The binder covers a largely helical surface of the competence protein, together with the adjoining loops, where nonpolar side chains lie among polar and positively charged ones. It is a 79-residue minibinder that meets this surface mainly through its first helix, with further contacts from its second.

Target sequence: MNDENAIIISNSTMMLEPCKHPSYYTKVIDSSGNHLYSCQTALQLIKKSCLTNVHTTYQGRRKAVQTNFNFKQNVPIPINHREYICAFPTESPSSPNCIWLFYNHIDDIEFFKQSKKATIHFSNGTTTTIHISPHKLKQQLLKAGYVLSRMNMQDSLQFKNLLLHLLP

Starting binder sequence: MRIKSYDTYINFLIYLYQYEIQQMKKNPSPESKEIIKEIIKELEELLKNQGGHKEEIKELLKEAKKVLKEIEEKEKKNQ

All structures and changes in binding described here are computed predictions, and none has been measured. Each trial mutates the current lead, initially the starting binder, and is judged against it. Mutations are carried forward only where stated.

## Trial 1: F12K

Binder Phe12, on the first helix, nestles among target Ala64, Val65, Asn68, Pro78 and Met151. With F12K, predicted binding is greatly reduced. No reliable pose emerges, probably because this mostly nonpolar pocket accommodates a charge poorly.

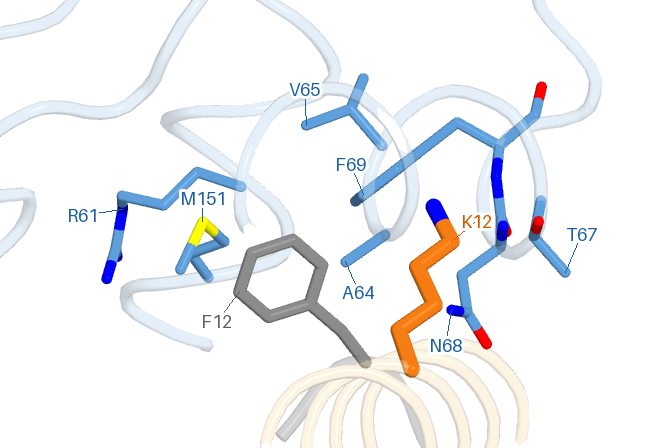
F12K overlaid on the earlier pose near target Val65 and Met151, with the old side chain gray, the new one orange and target residues blue. In every panel, a dashed line is a polar contact in that particular model; the text goes by what most predictions agree on, which may be fewer bonds.

## Trial 2: E20A

E20A removes a glutamate that touches target Thr56 and hydrogen-bonds to the backbone and side chain of target Thr57. The variant is a much poorer predicted binder and cannot be placed with confidence. Alanine's side chain makes no hydrogen bonds, so an anchor to this loop is presumably lost.

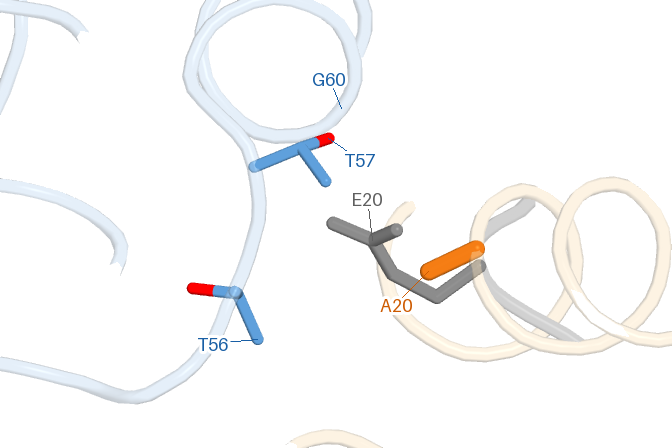
E20A overlaid on the earlier pose beside target Thr56 and Thr57.

## Trial 3: F12L and Y19L

F12L changes the pocket phenylalanine, and Y19L replaces a tyrosine lying against target Gln59, Gly60 and Lys63. Predicted binding falls sharply, leaving no dependable pose. Leucine may be unable to match a broad aromatic face, although either mutation could be responsible.

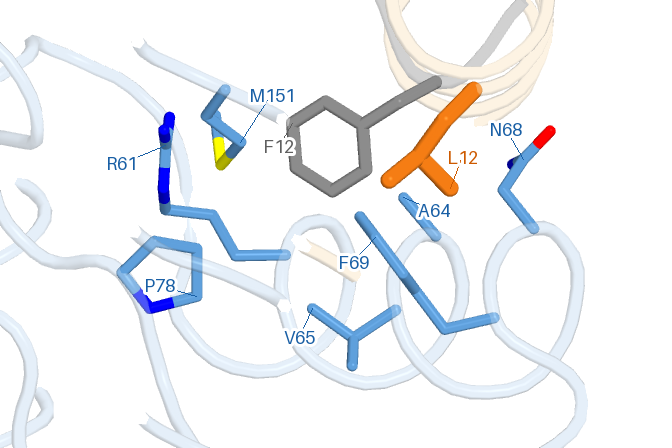
F12L overlaid on the earlier pose near target Val65, Pro78 and Met151.

## Trial 4: Y15S

Binder Tyr15 rests on target Lys63, Ala64 and Thr67. Y15S gives a far better predicted binder, which becomes the current lead. Serine keeps the Ala64 contact and hydrogen-bonds to target Asn68, while binder Thr8 gains a hydrogen bond to target Arg150. A small polar residue may let the helices sit together more comfortably.

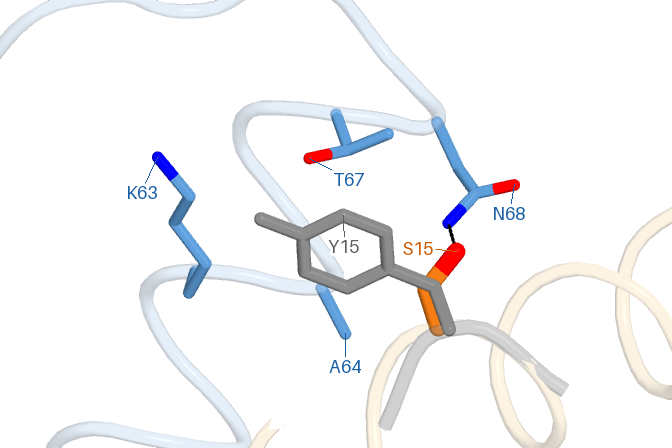
Y15S beside target Ala64 and Asn68.

## Trial 5: E20S and N49T

E20S shortens the residue bonded to target Thr57, and N49T alters a second-helix residue with no persistent partner. Together they greatly reduce predicted binding, and the pose becomes uncertain. Serine may not reach the loop in this setting, but its effect is not separated from that of N49T.

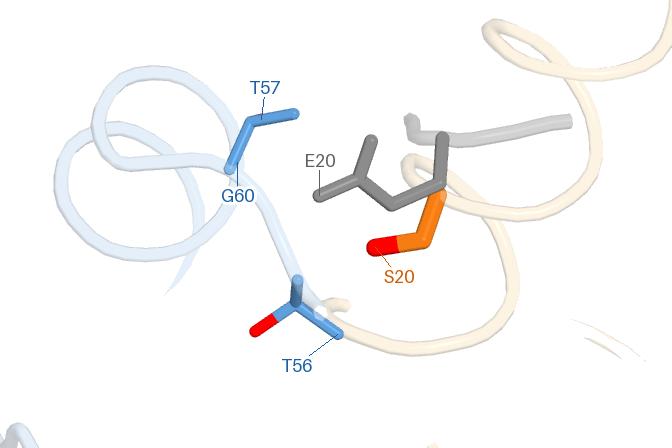
E20S near target Thr56 and Thr57.

## Trial 6: L16A

L16A trims a leucine that contacts target Thr56, Gly60 and Arg61. The result is a much poorer predicted binder. Alanine retains only Thr56, which binder Tyr17 now also meets. Binder Thr8 loses its hydrogen bond to target Arg150, and binder Ile35 leaves target Leu51, suggesting that the lost bulk, if uncompensated, loosens the wider interface.

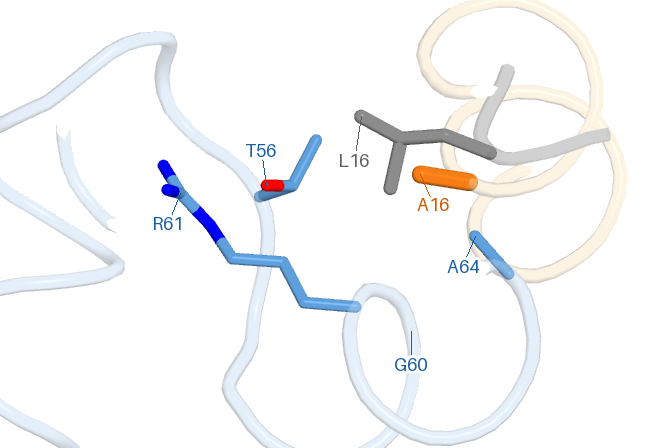
L16A facing target Thr56, Gly60 and Arg61.

## Trial 7: Y19D

Y19D puts aspartate in place of the ring covering target Gln59, Gly60 and Lys63. Predicted binding is severely reduced, and no credible arrangement is found. Glycine leaves an open patch of helix that probably suits a flat ring better than a short carboxylate, even with a lysine nearby.

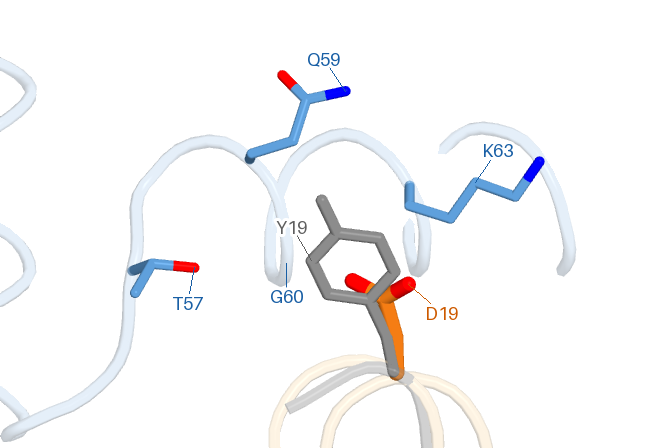
Y19D overlaid on the earlier pose near target Gly60 and Lys63.

## Trial 8: Y9F and Y17K

Y9F removes the hydroxyl from a tyrosine touching target His81 and Met151, while Y17K replaces one that grazes target Thr56. This pair makes a far poorer predicted binder. With no trustworthy pose, the contacts cannot explain the loss or assign it to either mutation.

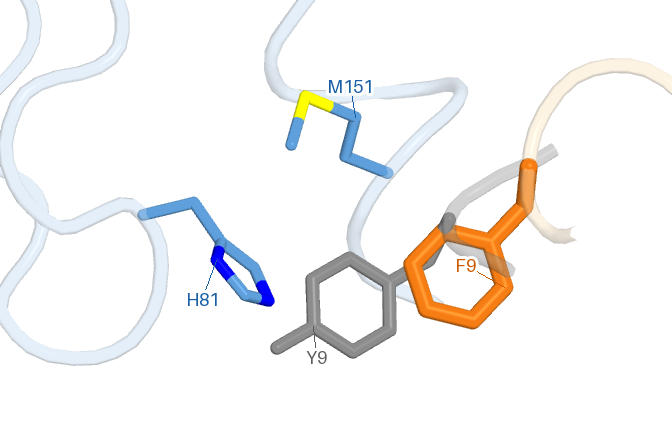
Y9F overlaid on the earlier pose beside target His81 and Met151.

## Trial 9: L16A, E20S and Q23E

L16A shortens the leucine against target Thr56, Gly60 and Arg61, E20S shortens the glutamate bonded to target Thr57, and Q23E adds charge at a position without a regular partner. Predicted binding is improved, and all three mutations enter the current lead.

The binder shifts so that its Ala16 touches target Arg61, and its Ser20 and Glu23 both hydrogen-bond to target Thr57. Binder Tyr19 trades target Gln59 for Ala64, while binder Thr8 loses its bond to target Arg150. L16A and E20S each featured in a large loss earlier, so the mutations seem interdependent: smaller side chains may permit a new seating that Glu23 helps secure.

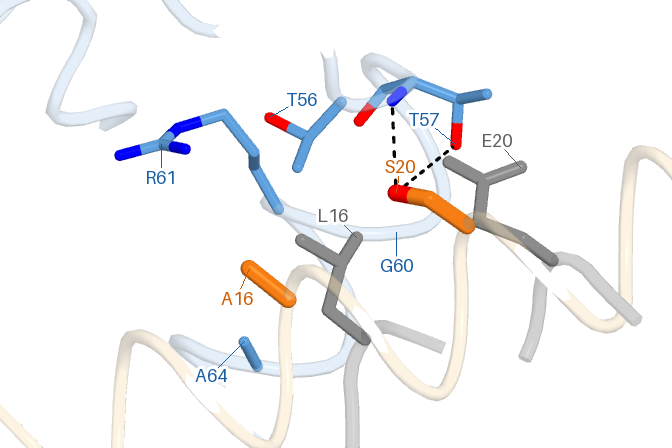
E20S and L16A near target Thr56, Thr57 and Arg61.

## Trial 10: Y19R and I35L

Binder Tyr19 now covers target Gly60, Lys63 and Ala64, and binder Ile35 meets target Leu51 and His55. Combining Y19R with I35L reduces predicted binding drastically and leaves the pose unresolved. Arginine may be repelled by Lys63, though the altered branching at binder position 35 could also contribute.

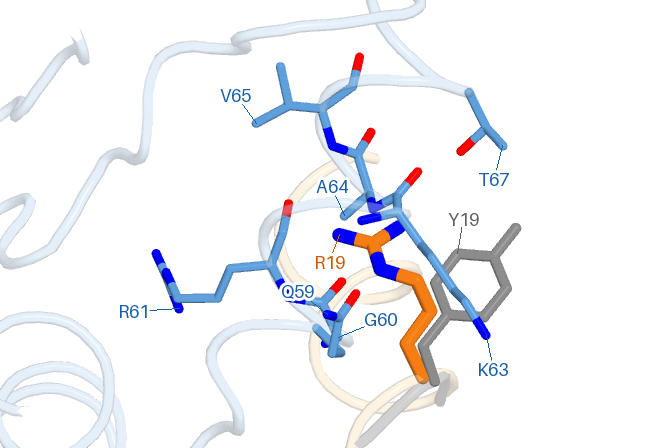
Y19R overlaid on the earlier pose near target Gly60, Lys63 and Ala64.

## Trial 11: N49H

N49H replaces an asparagine that makes no lasting target contact. Predicted binding is essentially unchanged. Binder Ser5 picks up a contact with target Asn152, but the histidine finds no stable partner, which probably explains the indifference.

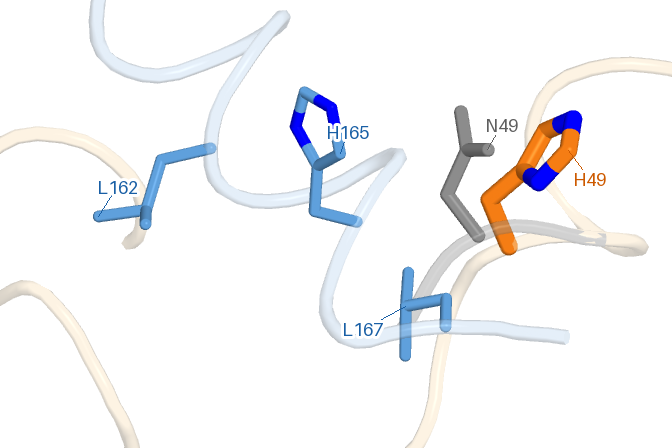
N49H with target Leu162, His165 and Leu167.

## Trial 12: M24I

Binder Met24 only brushes target Thr57. M24I yields a poorer predicted binder. Isoleucine has no consistent contact, and binder Ile35 parts from target His55. A β-branched side chain may disturb how the binder's helices sit, although the local contacts explain little.

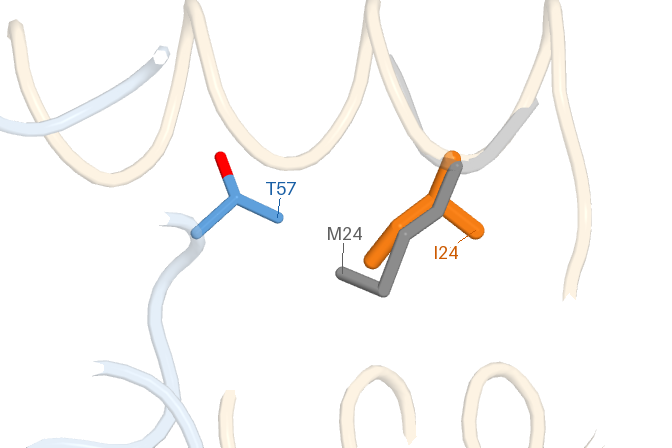
M24I near target Thr57.

## Trial 13: E23D and E45D

E23D shortens the glutamate bonded to target Thr57, and E45D shortens one that does not engage the target. The variant is about as good a predicted binder as the current lead. Binder Asp23 preserves the hydrogen bond and binder Met24 settles against Thr57, so either carboxylate length appears adequate.

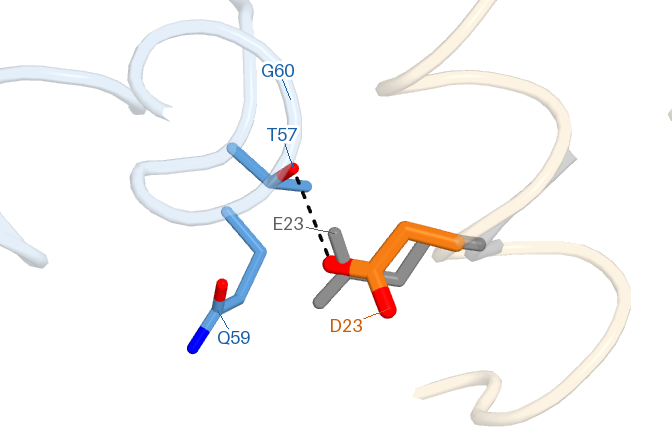
E23D beside target Thr57 and Gln59.

## Trial 14: Y9N and I39N

Y9N removes a ring contacting target His81 and Met151, and I39N changes a residue in glancing contact with target His55. There is little change in predicted binding. In a shifted pose, binder Asn9 hydrogen-bonds to target Gln154, binder Asn39 to the His55 backbone, and the backbone of binder Phe12 to target Asn68. These gains may be offset by the missing ring and a lost bond between binder Ser20 and target Thr57.

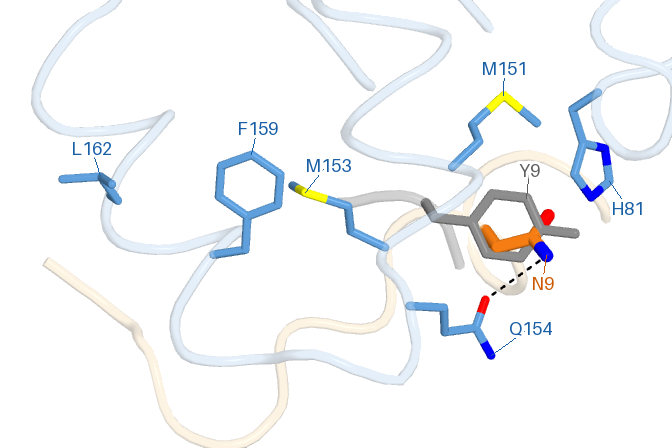
Y9N near target His81, Met151 and Gln154.

## Trial 15: E31I and E42Q

E31I replaces a glutamate now lacking a firm contact, and E42Q neutralizes one hydrogen-bonded to target His55. Predicted binding stays much the same. Binder Ile31 skims target Leu51, and binder Gln42 disengages. The lost bond may be worth little, unless the other mutation compensates.

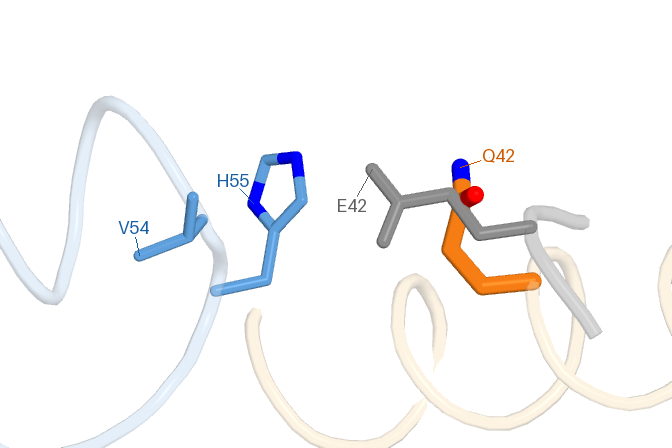
E42Q near target Val54 and His55.

## Trial 16: Y6N and I39S

Y6N alters a loop tyrosine with no settled partner, and I39S replaces the isoleucine grazing target His55. The variant is a better predicted binder and becomes the current lead. Binder Asn6 hydrogen-bonds to the backbone of target Arg150 and touches target Met151, while binder Ser39 bonds to the His55 backbone. Binder Met24 also closes on target Thr57. The new bonds plausibly fasten both ends of the interface, but neither mutation can be credited alone.

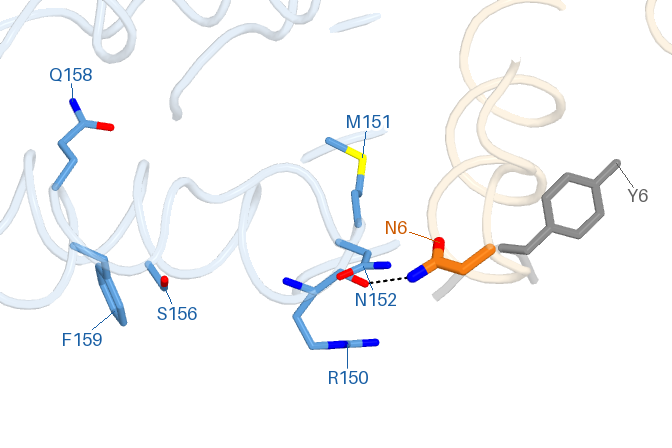
Y6N beside target Arg150 and Met151.

## Trial 17: A16W

A16W places tryptophan where alanine touches target Arg61. Predicted binding is greatly reduced. The ring reaches target Val54, Arg61, Pro78, His81 and Met151, but the pose shifts: binder Asn6 loses its bond to target Arg150, and binder Thr8 leaves target Phe69. Despite its added contacts, tryptophan probably wedges the helix out of position.

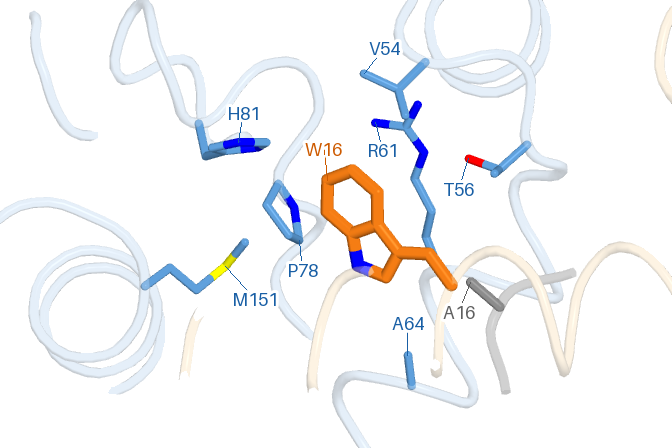
A16W among target Val54, Arg61, Pro78 and His81.

## The resulting design

The best design comes from trial 16 and carries Y6N, Y15S, L16A, E20S, Q23E and I39S. It is a far better predicted binder than the starting design, with a confidently modelled interface.

Final binder sequence: MRIKSNDTYINFLISAYQYSIQEMKKNPSPESKEIIKESIKELEELLKNQGGHKEEIKELLKEAKKVLKEIEEKEKKNQ

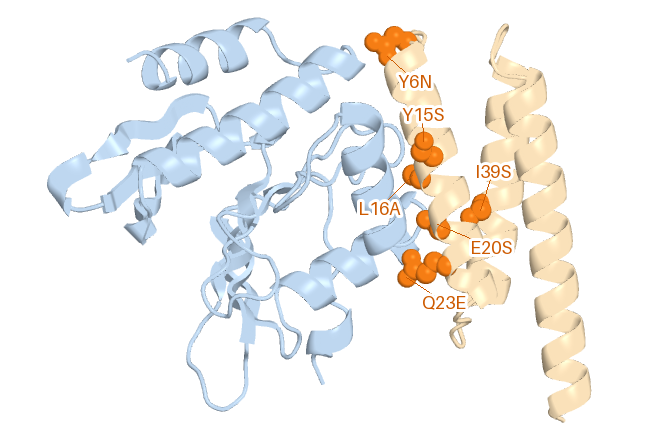
The final complex, with the target pale blue, the binder pale orange and side chains that differ from the start as orange spheres.

The predictions favor aromatic residues on the binder's first helix: Phe12 in the pocket around target Val65, Pro78 and Met151, and Tyr19 over target Gly60. Between them, binder position 15 does better with a small polar side chain that can bond to target Asn68. Target Thr57 calls for hydrogen-bonding partners, best supplied by binder Ser20 and an acidic residue at 23, in combination with Ala16. Short polar residues at binder positions 6 and 39, which bond to the target backbone, are favored as a pair.

The predictions disfavor replacing the binder's rings at 12 and 19 with charged residues, placing alanine at 20 or isoleucine at 24, and filling position 16 with tryptophan. They also argue against shrinking positions 16 or 20 without the accompanying mutations.